# Mutating an antibody Fv against Mediator subunit 31

The surface this antibody covers is mostly helical, with exposed aromatic rings lying between an arginine and a pair of glutamates. It belongs to Mediator of RNA polymerase II transcription subunit 31 from Kluyveromyces lactis. Every structure and every verdict on binding here comes from a computed prediction of the interface, not from measurement.

Target sequence: MSQQASTELTIEEGELPTRFEIELEFVQSLANIPYVTYLLTQLQLWQDPKFKRYLKYLEYWHEPEYAQCIVYPNSLFVLKLLNTLFEGSTVNENGVLEGCEHVPRILQTQGTQWMNEMVERWRE

Starting Fv: VH: QVQLVQSGAEVKKPGASVKVSCKAFGYISDTDVYHWVRQAPGQGLEWVGWILPHNGGTNYAQKFQGRVTMTRDTSISTAYMELSRLRSDDTAVYYCARKFPPEGSPEREEYWGQGTMVTVSS VL: DIQMTQSPSSVSASVGDRVTIACRASQSIGSYLNWYQQRPGKAPQLLIYAASTLYSGVPSRFSGSGSGTDFTLTINSLQPEDFATYYCQQTYSPPFTFGGGTKLEIK

Antibody residues are marked VH or VL and numbered sequentially along each chain, not by an antibody scheme. At the start, CDR-H1 and CDR-H2 surround target F20, CDR-H3 reaches target R19, Y60 and E63, and both chains meet over target P64 and E65. Each candidate is made from the working design, the best so far, and compared with it.

## VH D30S

Predicted binding is improved by VH D30S, in CDR-H1. The aspartate hydrogen-bonds to target T18 and the backbone of target F20. Serine keeps the backbone bond and still touches T18, although the bond to T18 goes, as does one from VH T31 to target R19. A small, neutral hydroxyl may serve here at a lower cost in shed water than a carboxylate. This candidate becomes the working design.

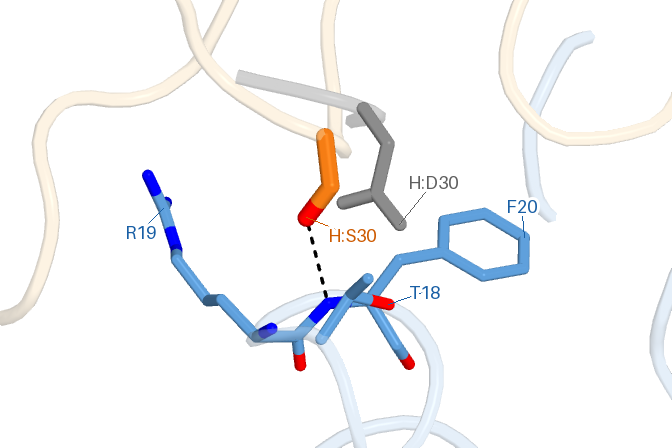
VH D30S beside target T18, R19 and F20, with the old side chain gray, the new one orange and target residues blue. Throughout, dashed lines are the polar contacts of just the one model drawn; the text goes by what most predictions agree on, which may be fewer bonds.

## VH E103Y

In CDR-H3, VH E103Y leaves predicted binding unchanged. The glutamate lies against target R19, close to the like charge of target E23. Tyrosine removes that repulsion and adds contact with target Y57, but the tidier chemistry brings no clear gain. The working design stays as it is.

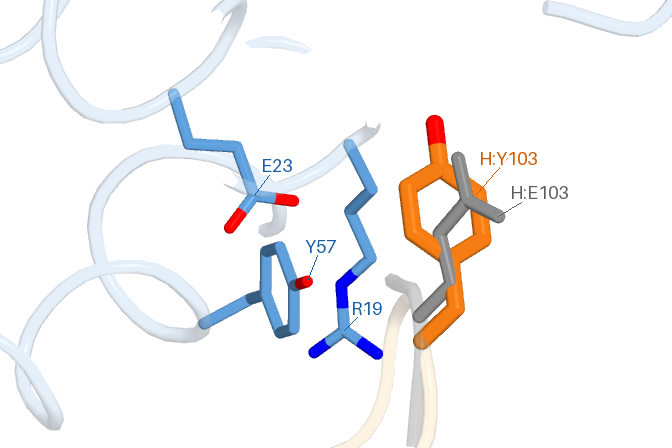
VH E103Y with target R19, E23 and Y57.

## VH S105R

The modelled interface is no better or worse with VH S105R. This CDR-H3 serine only grazes target R53 and Y57, and arginine merely brushes the latter. The new charge finds no partner, so it probably has little to offer, and the mutation is set aside.

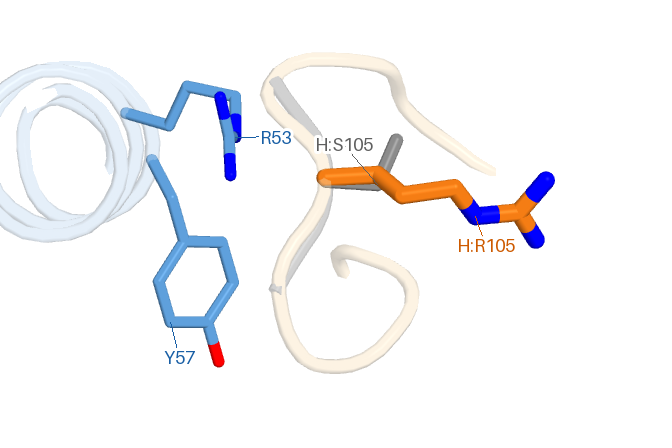
VH S105R near target R53 and Y57.

## VH T31I/H54I/P106Q

Changing all three heavy-chain loops with VH T31I/H54I/P106Q is predicted to destabilize the complex. The antibody adopts a different pose: both isoleucines leave the area around target F20 for target F26, and VH Q106 hydrogen-bonds to target Q3. The added hydrophobic surface may favor another patch, but no single mutation can be blamed. None is kept.

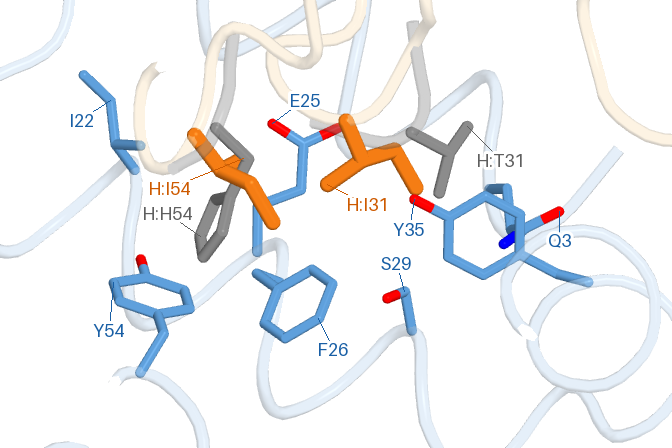
VH T31I/H54I near target E25, F26, Y35 and Y54, with the old binder laid onto the new pose.

## VH E103Y / VL T91R

Pairing VH E103Y with VL T91R slightly improves predicted binding. In CDR-L3, the threonine hardly reaches target P64, whereas arginine forms a salt bridge with target E65. VH K99 also gains a bridge to target E63, and VH Y103 again rests on target R19 and Y57. Since the tyrosine alone makes no clear difference, the arginine probably supplies the gain by complementing the acidic patch. Both mutations enter the working design.

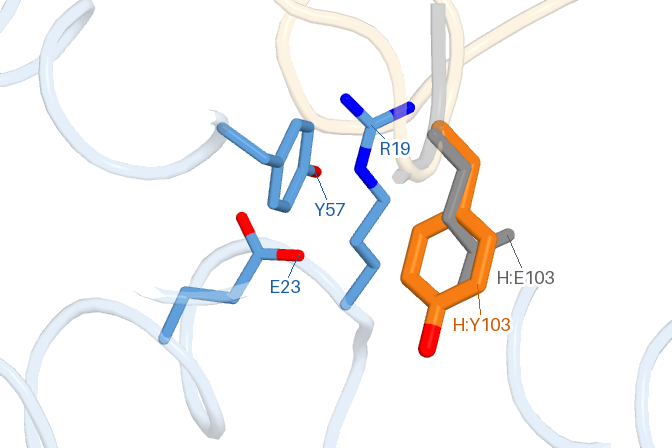
VH E103Y, one mutation of this pair, with target R19, E23 and Y57.

## VH P101Y

With VH P101Y, predicted binding holds level. The CDR-H3 proline contacts target Y60 and hydrogen-bonds through its backbone to target R19. Tyrosine preserves both interactions, touches target Y66 and bonds to target E63. However, VH Y103 loses target Y57 and VH R108 loses target Y60, so gains and losses may cancel. Proline stays.

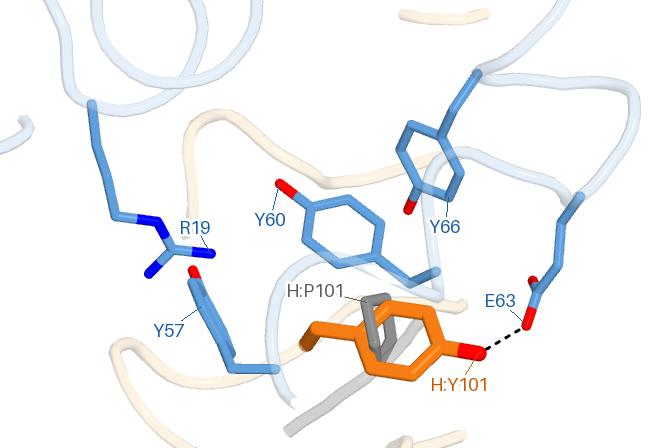
VH P101Y among target R19, Y57, Y60, E63 and Y66.

## VH H35K/P101Y/P106D

The VH H35K/P101Y/P106D candidate is expected to be a weaker binder and is dropped. VH H35 hydrogen-bonds to target E65, but lysine makes no lasting contact despite its complementary charge. The tyrosine makes the same contacts as before, and VH D106 meets target K56. Losing the histidine's bond is a plausible cause, though the combination does not isolate it.

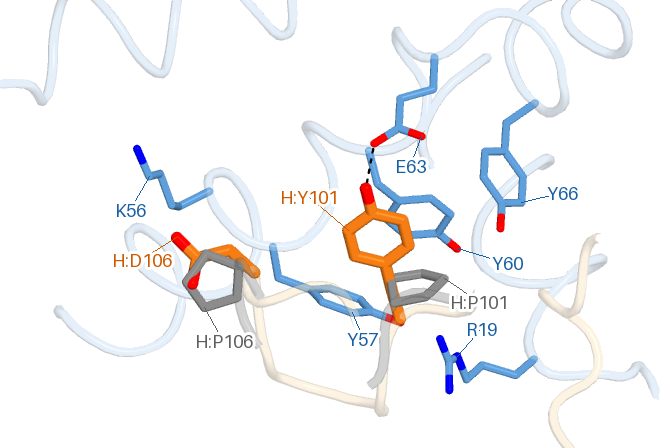
VH P101Y/P106D with target R19, K56, Y60, E63 and Y66.

## VH H54S

The modelled interface improves slightly with VH H54S, in CDR-H2. Histidine touches target T18, F20 and E21 and hydrogen-bonds to the last, while serine touches only F20. The contacts do not explain why the smaller residue does better. It is carried forward.

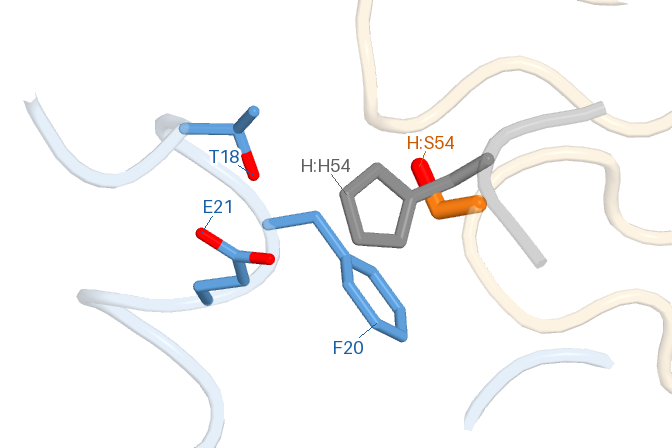
VH H54S beside target T18, F20 and E21.

## VH Y27Q/W50Y

Predicted binding is unchanged by VH Y27Q/W50Y. The first mutation gives up a faint contact with target R19. The second, in CDR-H2, keeps a ring against target E65 and Q68 but exchanges contact with target P64 for a hydrogen bond to Q68. This may be an even trade, and neither mutation is adopted.

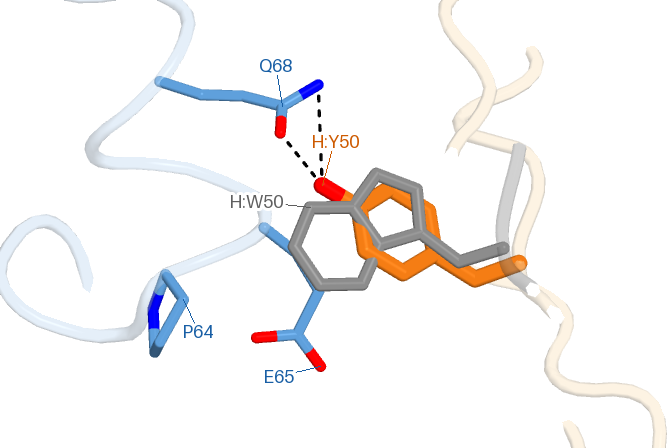
VH W50Y against target P64, E65 and Q68.

## VH T31I/N55Y/R108I

VH T31I/N55Y/R108I reduces predicted binding. The salt bridge from VH R108 to target E63 disappears and the pose changes, placing VH I31 on target F26, VH Y55 on target F51 and VH I108 on target Y38. Both candidates containing VH T31I move toward the same patch, which casts suspicion on it without proving it responsible. The working design is retained.

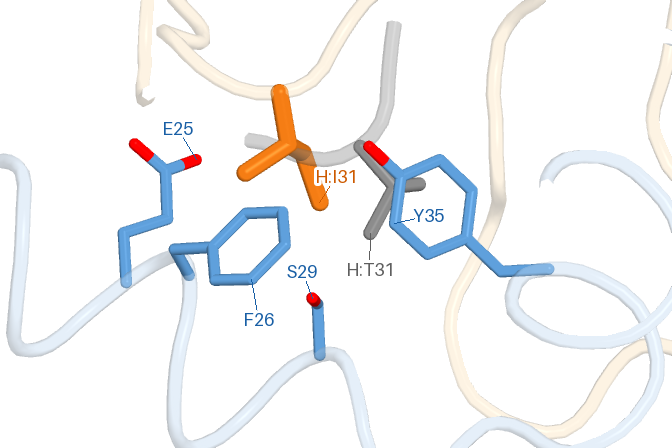
VH T31I near target E25, F26, S29 and Y35, with the old binder laid onto the new pose.

## VH R108Y

The modelled interface deteriorates with VH R108Y. Arginine in this CDR-H3 position pairs with target E63, whereas tyrosine finds no steady partner. VH K99 also loses its bridges to target E63 and E65, suggesting that one mutation can unsettle the wider charge network. Arginine stays.

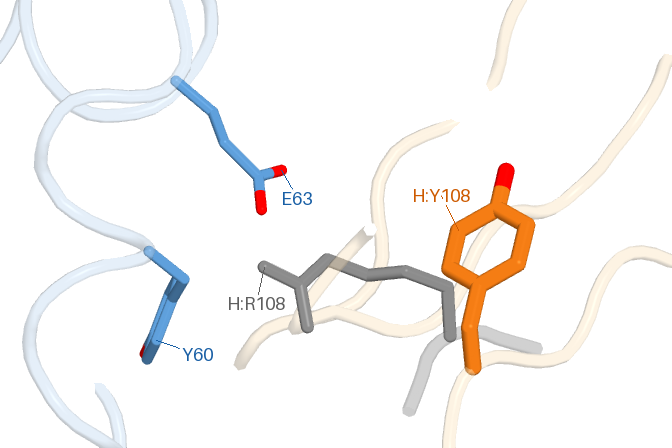
VH R108Y with target Y60 and E63.

## VL R91N

A much weaker binder is expected from VL R91N, which is rejected. Asparagine is short and neutral, so it cannot reproduce the salt bridge to target E65, and the antibody can no longer be placed reliably. The lost bridge may be only part of the reason, because earlier designs dock with threonine here.

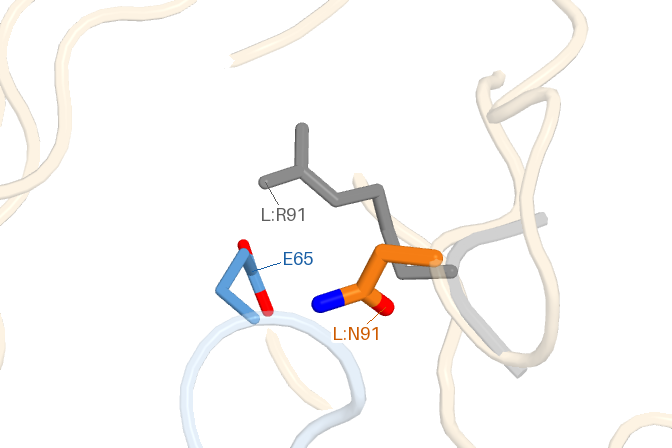
VL R91N and target E65.

## VH H35Y

VH H35Y is predicted to destabilize the complex severely. Like histidine, tyrosine touches and hydrogen-bonds to target E65, but VL R91 loses its bridge to that glutamate. Contacts from VH V33 to target Y66 and from VH Y103 to target R19 also vanish. The larger ring seems to keep its own bond at the expense of other interactions, and histidine is retained.

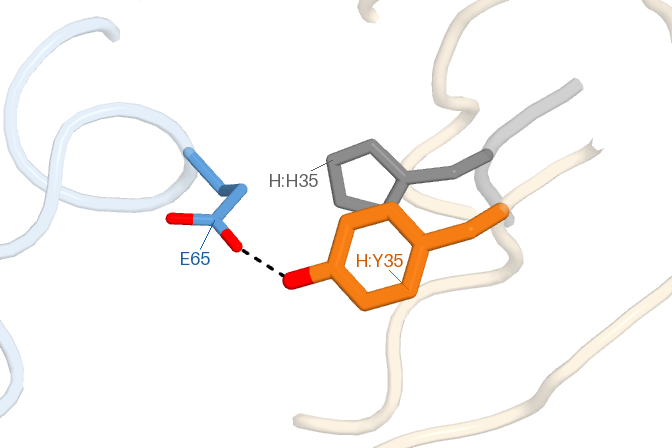
VH H35Y beside target E65.

## VH S54H/Y103E

Restoring two starting residues with VH S54H/Y103E leaves predicted binding about the same. Histidine regains target T18 and E21. Glutamate gives up target Y57, picks up target S6 and again lies near target E23. The result suggests that the earlier mutations at these positions contribute little, though both remain in the working design.

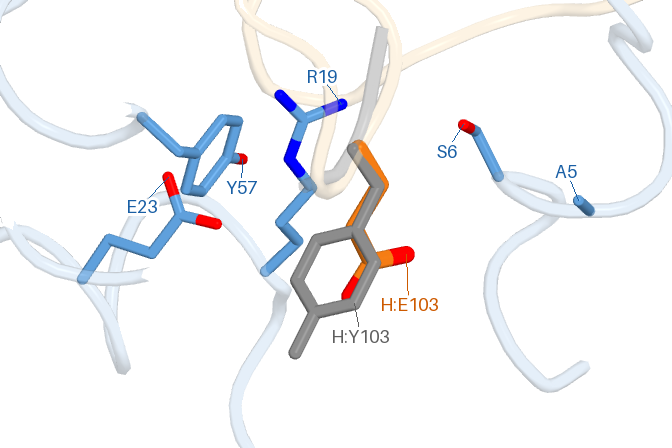
VH Y103E near target S6, R19, E23 and Y57, with the old binder laid onto the new pose.

## VH S54L

Predicted binding is greatly reduced by VH S54L. Serine rests against target F20, and leucine might seem a natural partner for that ring, yet no dependable pose emerges. There are thus no new contacts to interpret. Since histidine is tolerated, branching or hydrophobicity is a likelier problem than size alone. Serine stays.

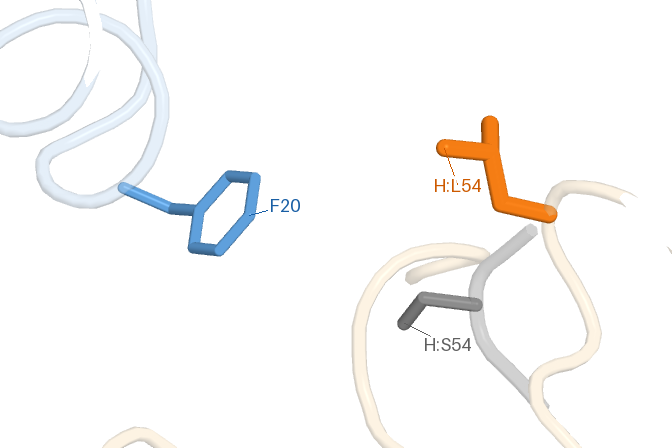
VH S54L and target F20.

## VH S54Y/R108I

With VH S54Y/R108I, the modelled interface deteriorates sharply. Tyrosine contacts target T18, F20 and E21 much as histidine does, while isoleucine scarcely reaches target E63 and cannot pair with its charge. The missing salt bridge fits the result for VH R108Y, but either mutation could contribute. Both are discarded.

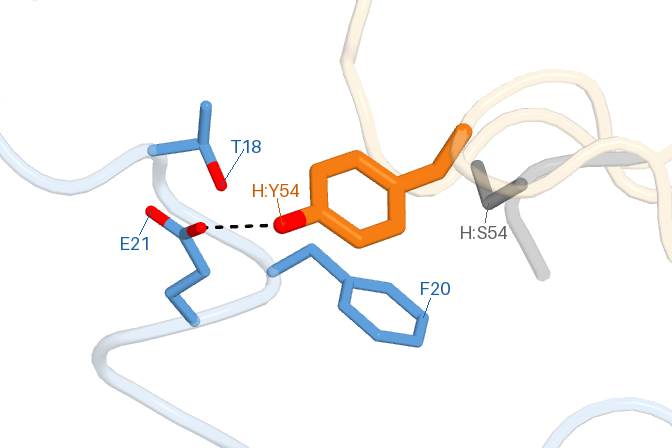
VH S54Y with target T18, F20 and E21.

## VH P53R/P101I / VL Y55H

The candidate carrying VH P53R/P101I and VL Y55H is expected to be a slightly stronger binder. In CDR-H2, VH R53 forms a salt bridge with target E13, where proline has no steady contact. VH I101 keeps the backbone bond to target R19 and covers target Y66 as well as Y60, and VH T31 shifts onto those same rings. VL position 55 makes no lasting contact before or after. Either the charge pair or the added packing could account for the gain, and all three mutations are carried forward.

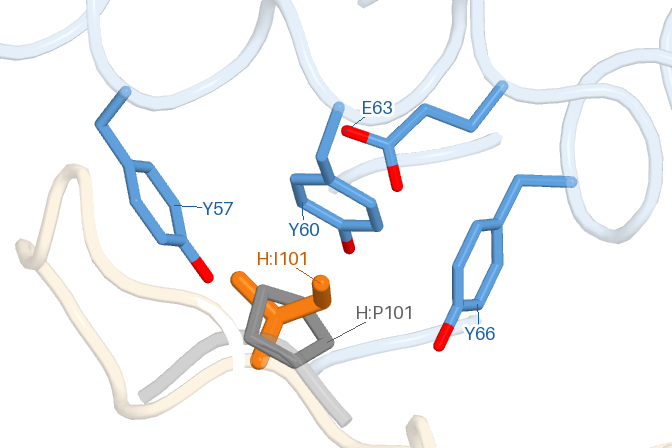
VH P101I among target Y57, Y60, E63 and Y66, with the old binder laid onto the new pose.

## VH S54A/E107G/R108Q

VH S54A/E107G/R108Q has no clear effect on predicted binding. Alanine still touches target F20, VH position 107 stays off the target, and glutamine replaces the salt bridge to target E63 with a hydrogen bond. Elsewhere, VH R53 loses target E13 while the CDR-H1 backbone gains bonds to target T10. A neutral donor may suffice opposite target E63, or the other changes may compensate. The working design stands.

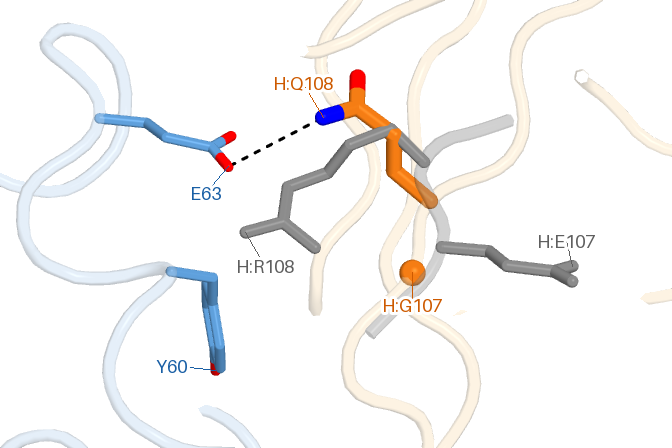
VH E107G/R108Q with target Y60 and E63.

## The resulting design

The best design carries VH D30S/P53R/H54S/P101I/E103Y and VL Y55H/T91R. Its predicted binding is greatly improved over the start, and its interface is modelled with confidence.

Final Fv: VH: QVQLVQSGAEVKKPGASVKVSCKAFGYISSTDVYHWVRQAPGQGLEWVGWILRSNGGTNYAQKFQGRVTMTRDTSISTAYMELSRLRSDDTAVYYCARKFIPYGSPEREEYWGQGTMVTVSS VL: DIQMTQSPSSVSASVGDRVTIACRASQSIGSYLNWYQQRPGKAPQLLIYAASTLHSGVPSRFSGSGSGTDFTLTINSLQPEDFATYYCQQRYSPPFTFGGGTKLEIK

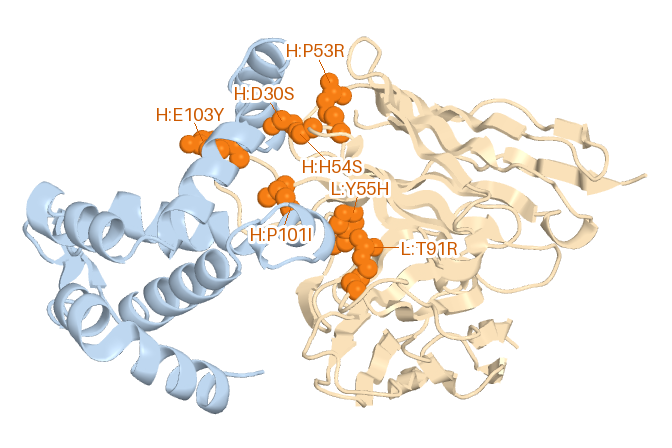
The whole final complex, with the target pale blue, the binder pale orange and side chains that differ from the start as orange spheres.

## What this target wants from a binder

The predictions favor positive charges and hydrogen-bond donors around target E63 and E65. VH K99 bridges both glutamates, VH R108 pairs with the first, and VL R91 and VH H35 hold the second. Beside them, the rings of VH W50 and VL F96 cover target P64 and E65.

Near target F20, they favor small polar residues, with serine at VH 30 and, more marginally, VH 54, while VH L52 supplies hydrophobic contact. VH T31 and I101 cover target Y60 and Y66, and VH R53 reaches target E13, although the mutations at VH 53 and 101 are supported only as part of a group. VH 103 accepts glutamate or tyrosine.

The predictions disfavor tyrosine at VH 35 or 108, asparagine at VL 91 and leucine at VH 54. Combinations containing isoleucine at VH 31 or 108 also fare poorly. Added contact alone is a weak guide on this surface, and the favored designs keep both the original pose and the network around the two target glutamates.